# A nanobody against the helices and loops of ClpS

The starting design was a 123-residue nanobody (VHH) set against helices and adjoining loops of ClpS, the ATP-dependent Clp protease adapter protein from Rhizobium. All structures and binding outcomes here were predicted by computation, and none was measured.

Target sequence: MSDNDVALTPKVKAKPKLDRPKLYKVILVNDDFTPREFVTAVLKVVFRMSEEAGYRVMMTAHKLGTAVVVVCAKDIAETKAKEAIDFGKEAGFPLMFTTEPEE

Starting nanobody: DVQLVESGGGLVQPGGSLRLSCAASGFTFGIGVMGWFRQAPGKEREFIGGIAIKSGLTYYAVSVKGRFTISRDNSKNTLYLQMNSLRPEDTAVYYCAARERRSRGDLYYKSYWGQGTLVTVSS

Predicted starting complex, target first:
Amino acid sequence: MSDNDVALTPKVKAKPKLDRPKLYKVILVNDDFTPREFVTAVLKVVFRMSEEAGYRVMMTAHKLGTAVVVVCAKDIAETKAKEAIDFGKEAGFPLMFTTEPEE
Amino acid sequence: DVQLVESGGGLVQPGGSLRLSCAASGFTFGIGVMGWFRQAPGKEREFIGGIAIKSGLTYYAVSVKGRFTISRDNSKNTLYLQMNSLRPEDTAVYYCAARERRSRGDLYYKSYWGQGTLVTVSS
Repeated sequence: MSDNDVALTPKVKAKPKLDRPKLYKVILVNDDFTPREFVTAVLKVVFRMSEEAGYRVMMTAHKLGTAVVVVCAKDIAETKAKEAIDFGKEAGFPLMFTTEPEE
Repeated sequence: DVQLVESGGGLVQPGGSLRLSCAASGFTFGIGVMGWFRQAPGKEREFIGGIAIKSGLTYYAVSVKGRFTISRDNSKNTLYLQMNSLRPEDTAVYYCAARERRSRGDLYYKSYWGQGTLVTVSS
């Protein structure tokens, strides 16, 4: 019995998703009320960006509506996103970060 | 009502330093941020920098970064602006501002402003 089906229709094709960890994007969402300088400061503190890198990410979100901040493990992405959102909440700004799977 | 009173303005030579104070009173609910603005004659009011009160996170306009530092008293209610390496273009009326956090979680915010203190940088 020849098992040449592995090349064309492997029954374990769904298996590759179990072989690597699923990564998540942290996404900065633009808003019109949070000061640019505050956004940059949060990116520096929470995501350990340089001033220049934080400014570029902030400006990307300003221009395109969103920007990818980092790609990492799900737990880390969710923790960092919440931390960054909490900076905004405590300051009174509607600062928003989201997470979604990287595909 | 919230009141903000600036002090410490005056005449200073280029390259000099000056420290402004902002005394805050009358808060019923928490203030989310405090900050400094300035307005030179004939110009629009310019943001200088701010501090998120609970976290202590500071943020600055590019025009003053590295020269100006915002801090507050440990007993709170007083905000400071330390201005170093002053230039003639820093001449302006400096205003303290505060933005009240929402008391119940809706998006309404109220901002408060001081009367201003004049800073003149001139030889």

Numbering runs sequentially along each chain, following no antibody scheme.

Of the binder's three recognition loops, CDR2 made the broadest contact. Its Leu57 lay against target Phe38, Ala41, Val45 and Phe87, and its Tyr59 against Pro35, Glu37 and Phe38, while its Ser55 met Phe87 and its Lys54 met Glu90. Val33 of CDR1 rested on target Ala91 and Phe93. From CDR3, Arg99 reached target Phe93 and Arg101 reached Glu90. In the framework, Phe47 touched target Glu37, and Lys65 formed a salt bridge with target Glu51, close to the like charge of target Lys44.

Each mutant was made from and compared with the template, the best design up to that point.

## CDR1 and CDR2 against the target helices

The predicted outcome of Phe29Ser + Ala52Val for engagement of the target was a large loss. Phe29 in CDR1 had made no lasting contact, and Ala52 in CDR2 had only grazed target Phe38 and Ala91. The mutant could not be placed reliably, so its new contacts were unknown. A branched valine may have crowded the interface, or removing the phenylalanine may have loosened CDR1.

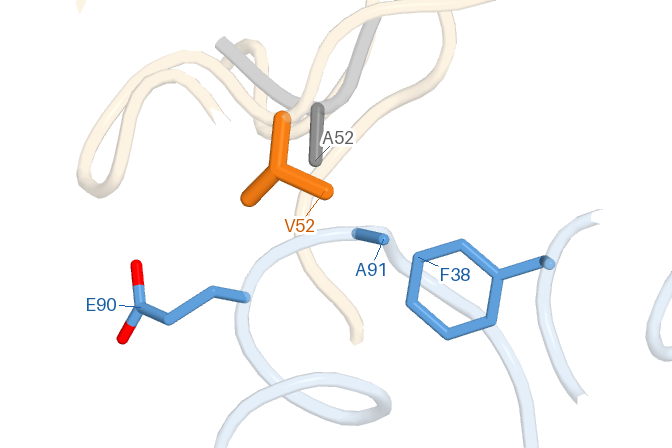
Ala52Val is shown beside target Phe38, Glu90 and Ala91, with the old side chain gray, the new one orange and the target residues blue. These views use one predicted model apiece and draw its polar contacts as dashes; a bond that most other predictions lack is treated as absent in the text.

For Phe29Ser + Gly32Ala, the takeaway was that predicted binding deteriorated sharply. Gly32 in CDR1 had brushed target Glu90 and Ala91, and the mutant had no dependable pose. Glycine fits tight spaces and unusual backbone angles, so even an added methyl group can be costly, although Phe29Ser could equally have been responsible.

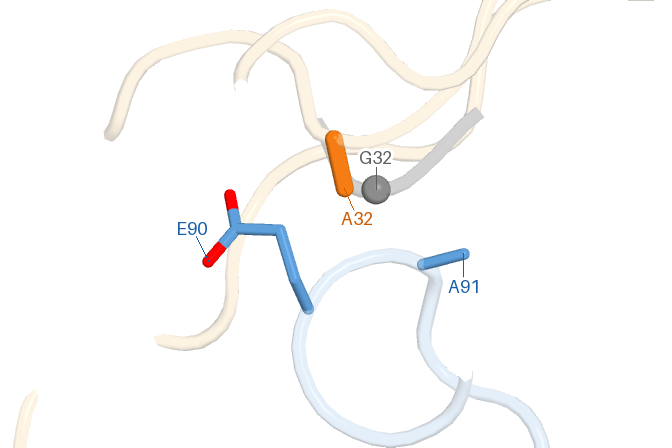
Gly32Ala is shown beside target Glu90 and Ala91.

The computed effect of Val33Ile + Tyr59Val on binding was strongly unfavorable. Binder Val33 had rested on target Ala91 and Phe93, and Tyr59 had covered target Pro35, Glu37 and Phe38. No convincing complex emerged afterward. Valine probably could not span the surface covered by the ring, and isoleucine added bulk at an existing contact.

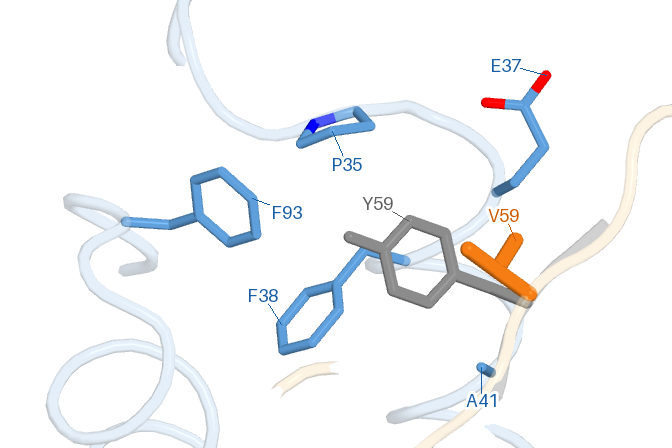
Tyr59Val is laid onto the template's pose, with target Pro35, Glu37 and Phe38.

The Gly32Arg + Ala52Ile mutant lost much of its predicted affinity. Two tiny binder residues that had skimmed target Phe38, Glu90 and Ala91 became large ones, and the binder's placement grew uncertain. Arginine could in principle have paired with target Glu90, but the result suggested a shortage of room at one or both positions.

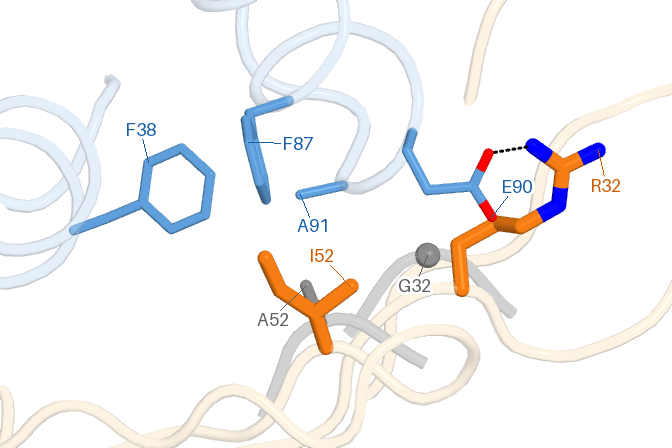
Gly32Arg and Ala52Ile appear with target Phe38, Phe87, Glu90 and Ala91.

The outcome of Gly32Asp + Tyr59Gly was a steep drop in modelled engagement, with no trustworthy pose. Aspartate brought a negative charge to a position beside target Glu90, while glycine removed the whole side chain that had covered target Pro35, Glu37 and Phe38. Repulsion and lost packing were both plausible causes.

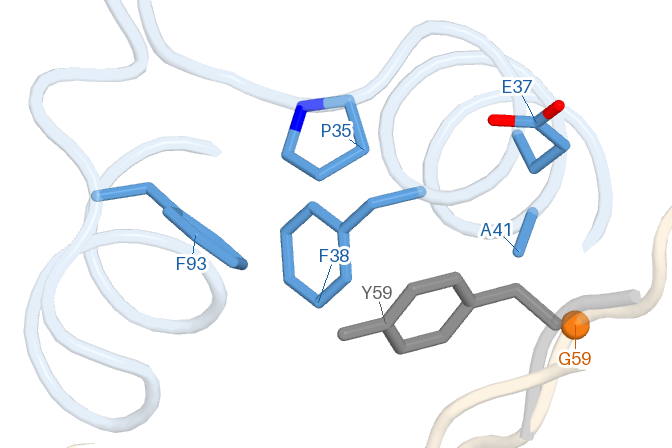
Tyr59Gly is superimposed on the template's pose, near target Pro35, Glu37 and Phe38.

With Val33Trp + Tyr109Ser, predicted binding deteriorated severely. Binder Val33 had fitted against target Ala91 and Phe93, whereas Tyr109 in CDR3 had only skimmed target Gly92. The mutant found no clear position. Tryptophan may have been too large for the valine's space, though its effect could not be separated from that of the serine.

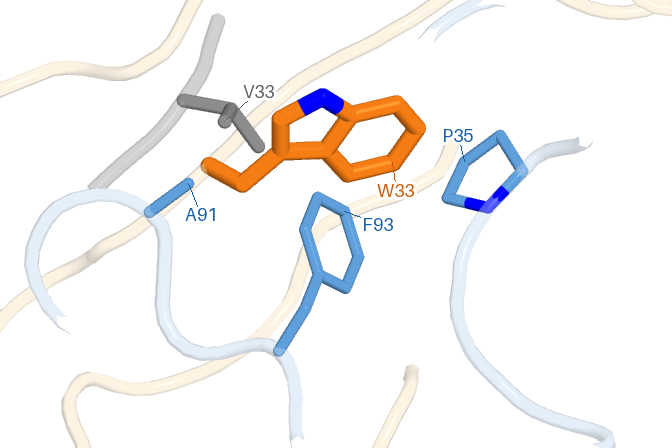
Val33Trp is drawn with target Pro35, Ala91 and Phe93.

The effect of Tyr59Arg + Arg101Tyr on computed binding was highly unfavorable. A flexible cation replaced the binder's ring beside target Glu37 and Phe38, and a neutral ring replaced its arginine against target Glu90. No reliable arrangement followed, so any attraction to Glu37 apparently failed to compensate. The starting design remained the template.

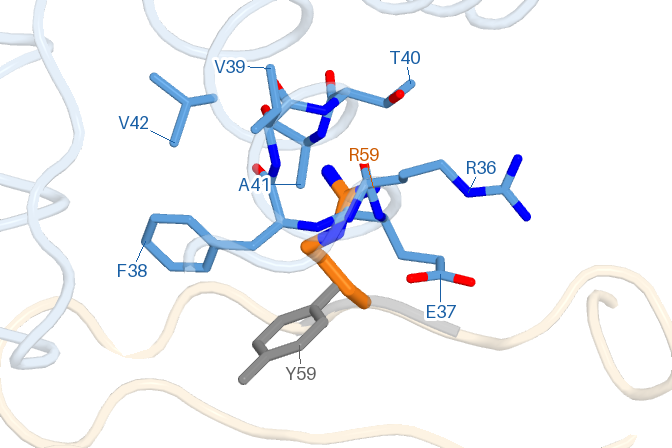
Tyr59Arg is laid onto the template's pose, beside the target stretch from Arg36 to Val42.

## CDR3 near target Glu90, and the center of CDR2

The Arg101Lys + Leu107Pro mutant gained greatly in predicted affinity and became the template. In CDR3, Arg101 had leaned on target Glu90, whereas Lys101 only brushed Glu90 and Gly92. Neither leucine nor proline at binder position 107 held a steady contact, so the contacts did not explain the gain. Proline restricts the backbone and may have held the loop in a useful shape.

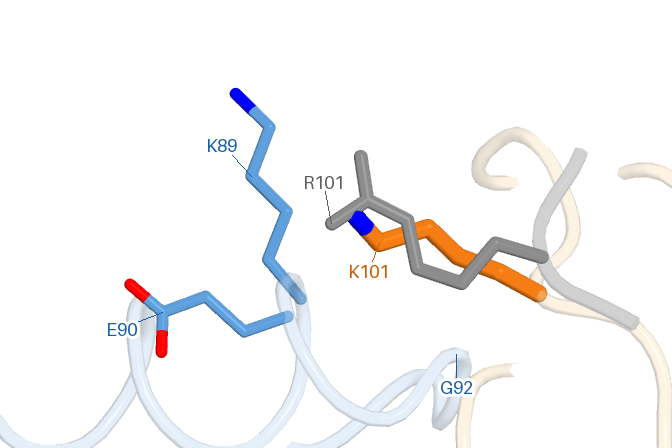
Arg101Lys is shown with target Lys89, Glu90 and Gly92.

The modelled outcome of Leu57Val + Tyr59Trp was a large loss of engagement. Binder Leu57 had reached across a hydrophobic patch of target Phe38, Ala41, Val42, Val45 and Phe87, with Tyr59 alongside. The mutant could not be positioned with confidence. Valine may have fallen short of the patch, and tryptophan may have overfilled the tyrosine's site.

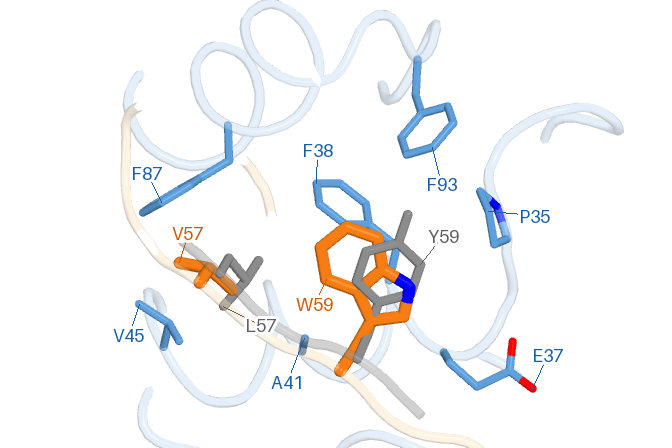
Leu57Val and Tyr59Trp appear with target Pro35, Glu37, Phe38, Ala41, Val45 and Phe87.

The takeaway for Tyr59His + Lys101Tyr was that expected binding deteriorated greatly. The binder adopted a different pose. Its His59 left target Glu37 and Phe38, lay against Phe33 and Pro35, and hydrogen-bonded to the backbone of Asp32 and Phe33. Its Tyr101 bonded to the backbone of target Gly92 and Phe93 and pressed against both and Pro94. These new contacts seemingly did not make up for leaving the earlier arrangement.

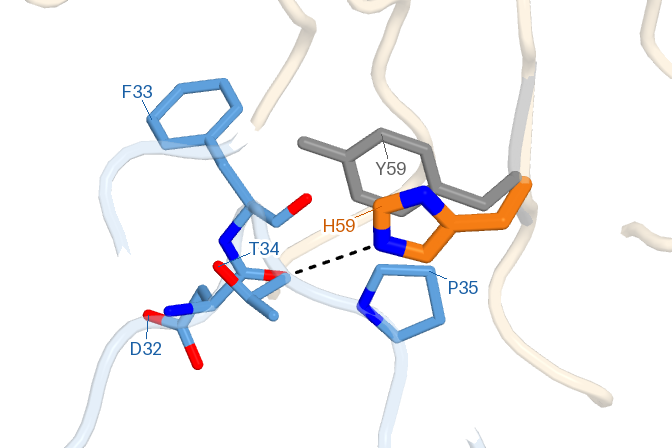
Tyr59His is shown with the old binder laid onto the new pose, beside target Asp32, Phe33, Thr34 and Pro35.

Gly32Ala + Lys101Arg had a strongly unfavorable effect on predicted binding. Both binder positions had lightly touched target Glu90, and the mutant had no dependable placement. Because arginine at 101 had been compatible with the starting pose, suspicion fell mainly on the loss of the glycine.

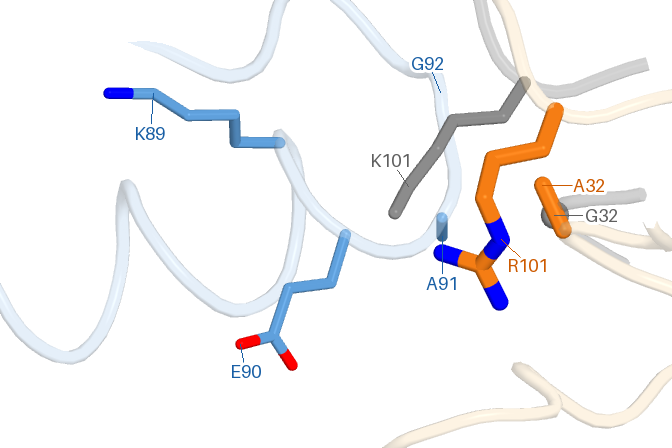
Gly32Ala and Lys101Arg are drawn with target Lys89, Glu90, Ala91 and Gly92.

The Ser55Ala + Tyr59Phe mutant lost a great deal of computed affinity and had no clear pose. Each change removed only a hydroxyl group, one from the serine against target Phe87 and one from the tyrosine against target Pro35, Glu37 and Phe38. Neither residue had shown a hydrogen bond to the target, so the contacts left the size of the loss unexplained.

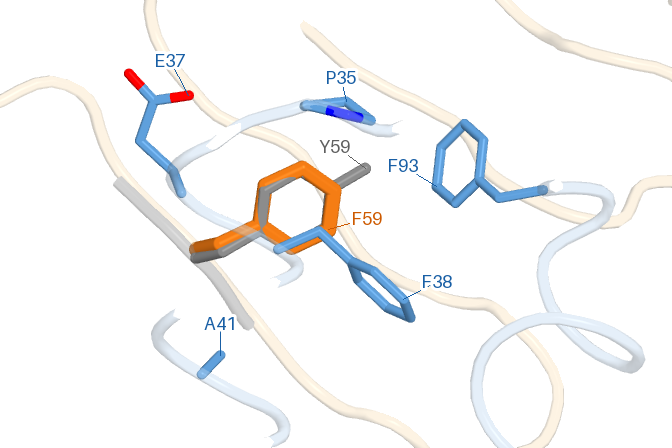
Tyr59Phe is shown among target Pro35, Glu37, Phe38, Ala41 and Phe93.

## The rim from target Phe87 to Pro94

For Arg99Met + Tyr109Asp, the outcome was a heavy loss of predicted engagement. In CDR3, Arg99 had grazed target Phe93 and Tyr109 had grazed target Gly92, and the mutant's position was unresolved. Both changes made the loop more negative, which may have suited the neighborhood of target Glu90 poorly or disturbed the loop's own fold.

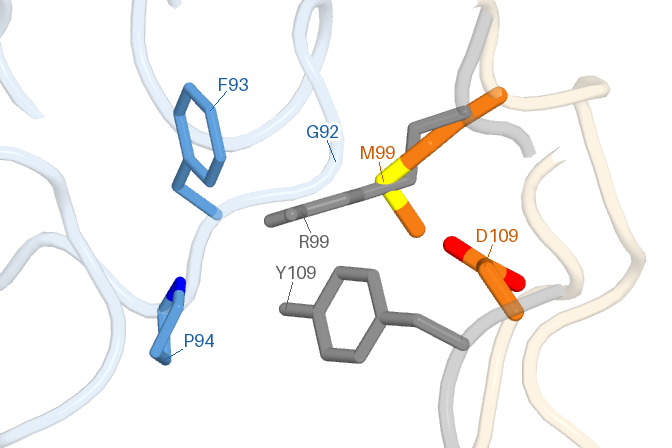
Arg99Met and Tyr109Asp are laid onto the template's pose, near target Gly92, Phe93 and Pro94.

With Ser55Phe + Tyr109Asn, predicted binding improved, and this mutant became the template. Binder Phe55 kept the serine's contact with target Phe87 and extended to Glu90, while Asn109 skimmed target Gly92 as the tyrosine had. Elsewhere, binder Lys101 gained a salt bridge with target Glu90, and binder Arg104 settled against target Lys89 and Pro94. Broader nonpolar packing by the new ring was a reasonable explanation, though neither change was tested alone.

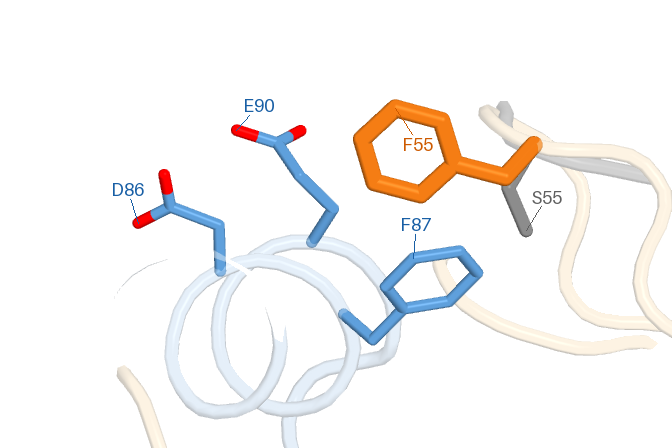
Ser55Phe is shown beside target Asp86, Phe87 and Glu90.

The computed effect of Lys101Arg + Ser111Asp on binding was unfavorable. Binder Arg101 still lay against target Glu90 but lacked the lysine's salt bridge and its contact with Gly92. Position 111 in CDR3 had no stable contact before or after. Binder Arg104 lost target Lys89, although Phe55 gained target Asp86 and Arg99 gained target Phe93. The cost may have come from the lost contacts or from adding negative charge to a binder facing an acidic site.

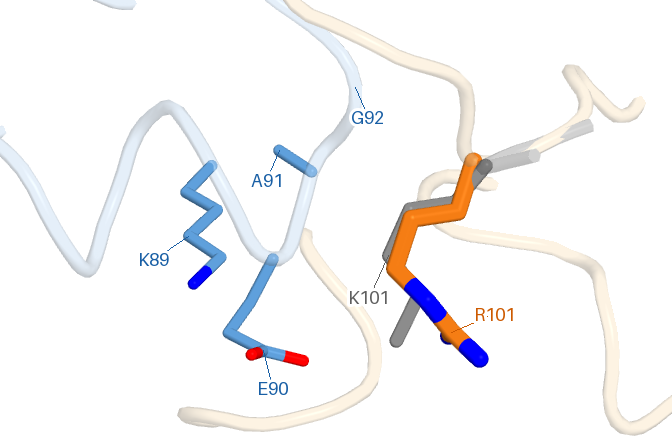
Lys101Arg appears with target Lys89, Glu90, Ala91 and Gly92.

The Tyr59Thr + Arg104Ser mutant lost much of its expected affinity and could not be placed reliably. Binder Arg104 had lain along target Lys89 and Pro94 and hydrogen-bonded to the backbone of Phe93 and Leu95. Serine was probably too short to do the same, just as threonine was too small to replace the ring over target Pro35, Glu37 and Phe38.

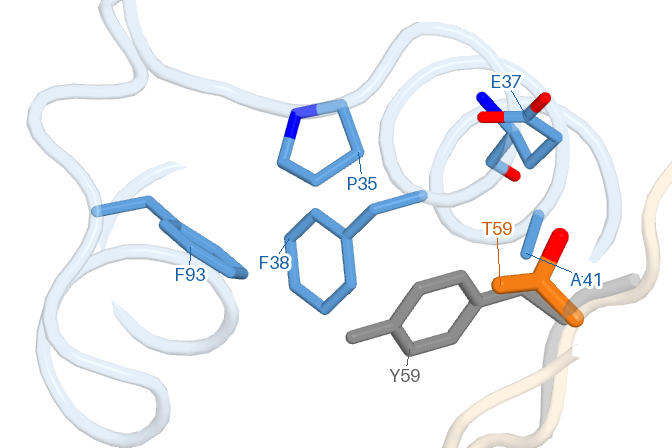
Tyr59Thr is superimposed on the template's pose, with target Pro35, Glu37 and Phe38.

The outcome of Lys101Arg + Lys110Tyr was an improvement in predicted engagement, and both changes were kept. Binder Arg101 again touched target Glu90 without the salt bridge or the Gly92 contact, and position 110 in CDR3 made no lasting contact with either side chain. Binder Phe55, Arg99 and Pro107 gained packing against target Asp86, Phe93 and Pro35, respectively. Binder Phe47 lost target Glu37, and Arg104 lost target Lys89 and Pro94. Since Lys101Arg had also accompanied losses, the difference probably lay in its partner, with Tyr110 perhaps acting through the shape of the loop.

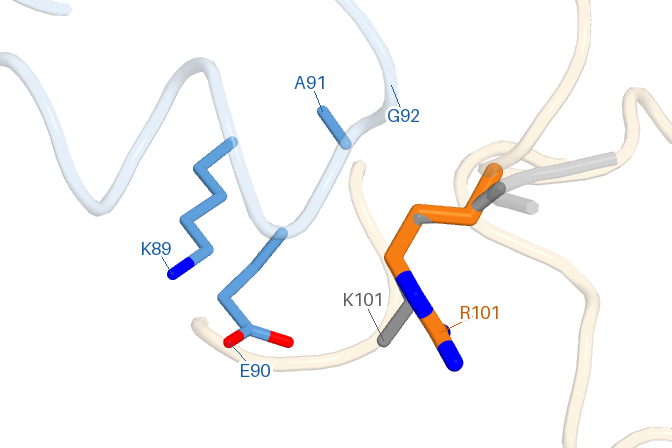
Lys101Arg is drawn beside target Lys89, Glu90, Ala91 and Gly92.

## The interface as a whole

That last mutant was the best design, with a confidently modelled interface and far better predicted binding than the start. It differed from the start by Ser55Phe + Leu107Pro + Tyr109Asn + Lys110Tyr, position 101 having returned to arginine.

Final nanobody: DVQLVESGGGLVQPGGSLRLSCAASGFTFGIGVMGWFRQAPGKEREFIGGIAIKFGLTYYAVSVKGRFTISRDNSKNTLYLQMNSLRPEDTAVYYCAARERRSRGDPYNYSYWGQGTLVTVSS

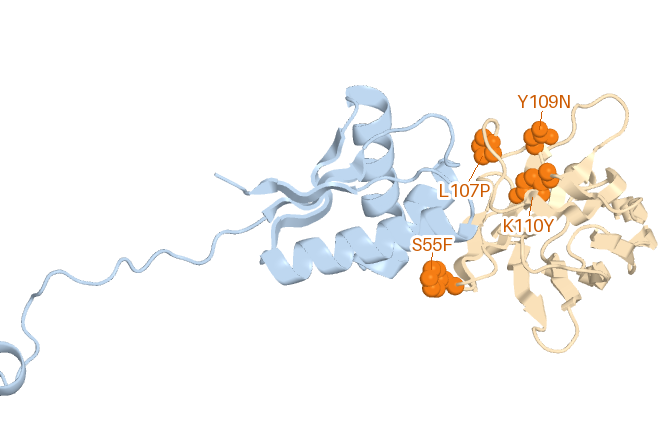
The whole final complex is shown with the target pale blue, the binder pale orange and the side chains that differ from the start as orange spheres.

The predictions favored a largely nonpolar CDR2 face against the ClpS helices: leucine at 57 on the patch around target Phe38 and Val45, tyrosine at 59 over target Pro35, Glu37 and Phe38, and phenylalanine at 55 against target Asp86, Phe87 and Glu90. A compact valine at 33 suited target Ala91 and Phe93.

In the favored CDR3, Pro107 lay against target Phe33, Pro35 and Phe93. Binder Tyr108 touched target Pro35 and hydrogen-bonded to Glu37, while Arg99 lay on target Phe93 and bonded to the backbone of Gly92. Long basic side chains met the acidic edges, with Lys54 and Arg101 at target Glu90 and Lys65 paired with target Glu51. Lysine also served at 101.

The predictions disfavored mutants that enlarged binder Gly32, Val33 or Ala52, shortened Phe29 or Leu57, replaced Arg99 or Arg104, or introduced aspartate into CDR1 or CDR3. Every mutant lacking Tyr59 fared far worse, even with another aromatic ring in its place. Because changes always came in pairs, these preferences remained inferences, best supported for keeping tyrosine at 59 and glycine at 32.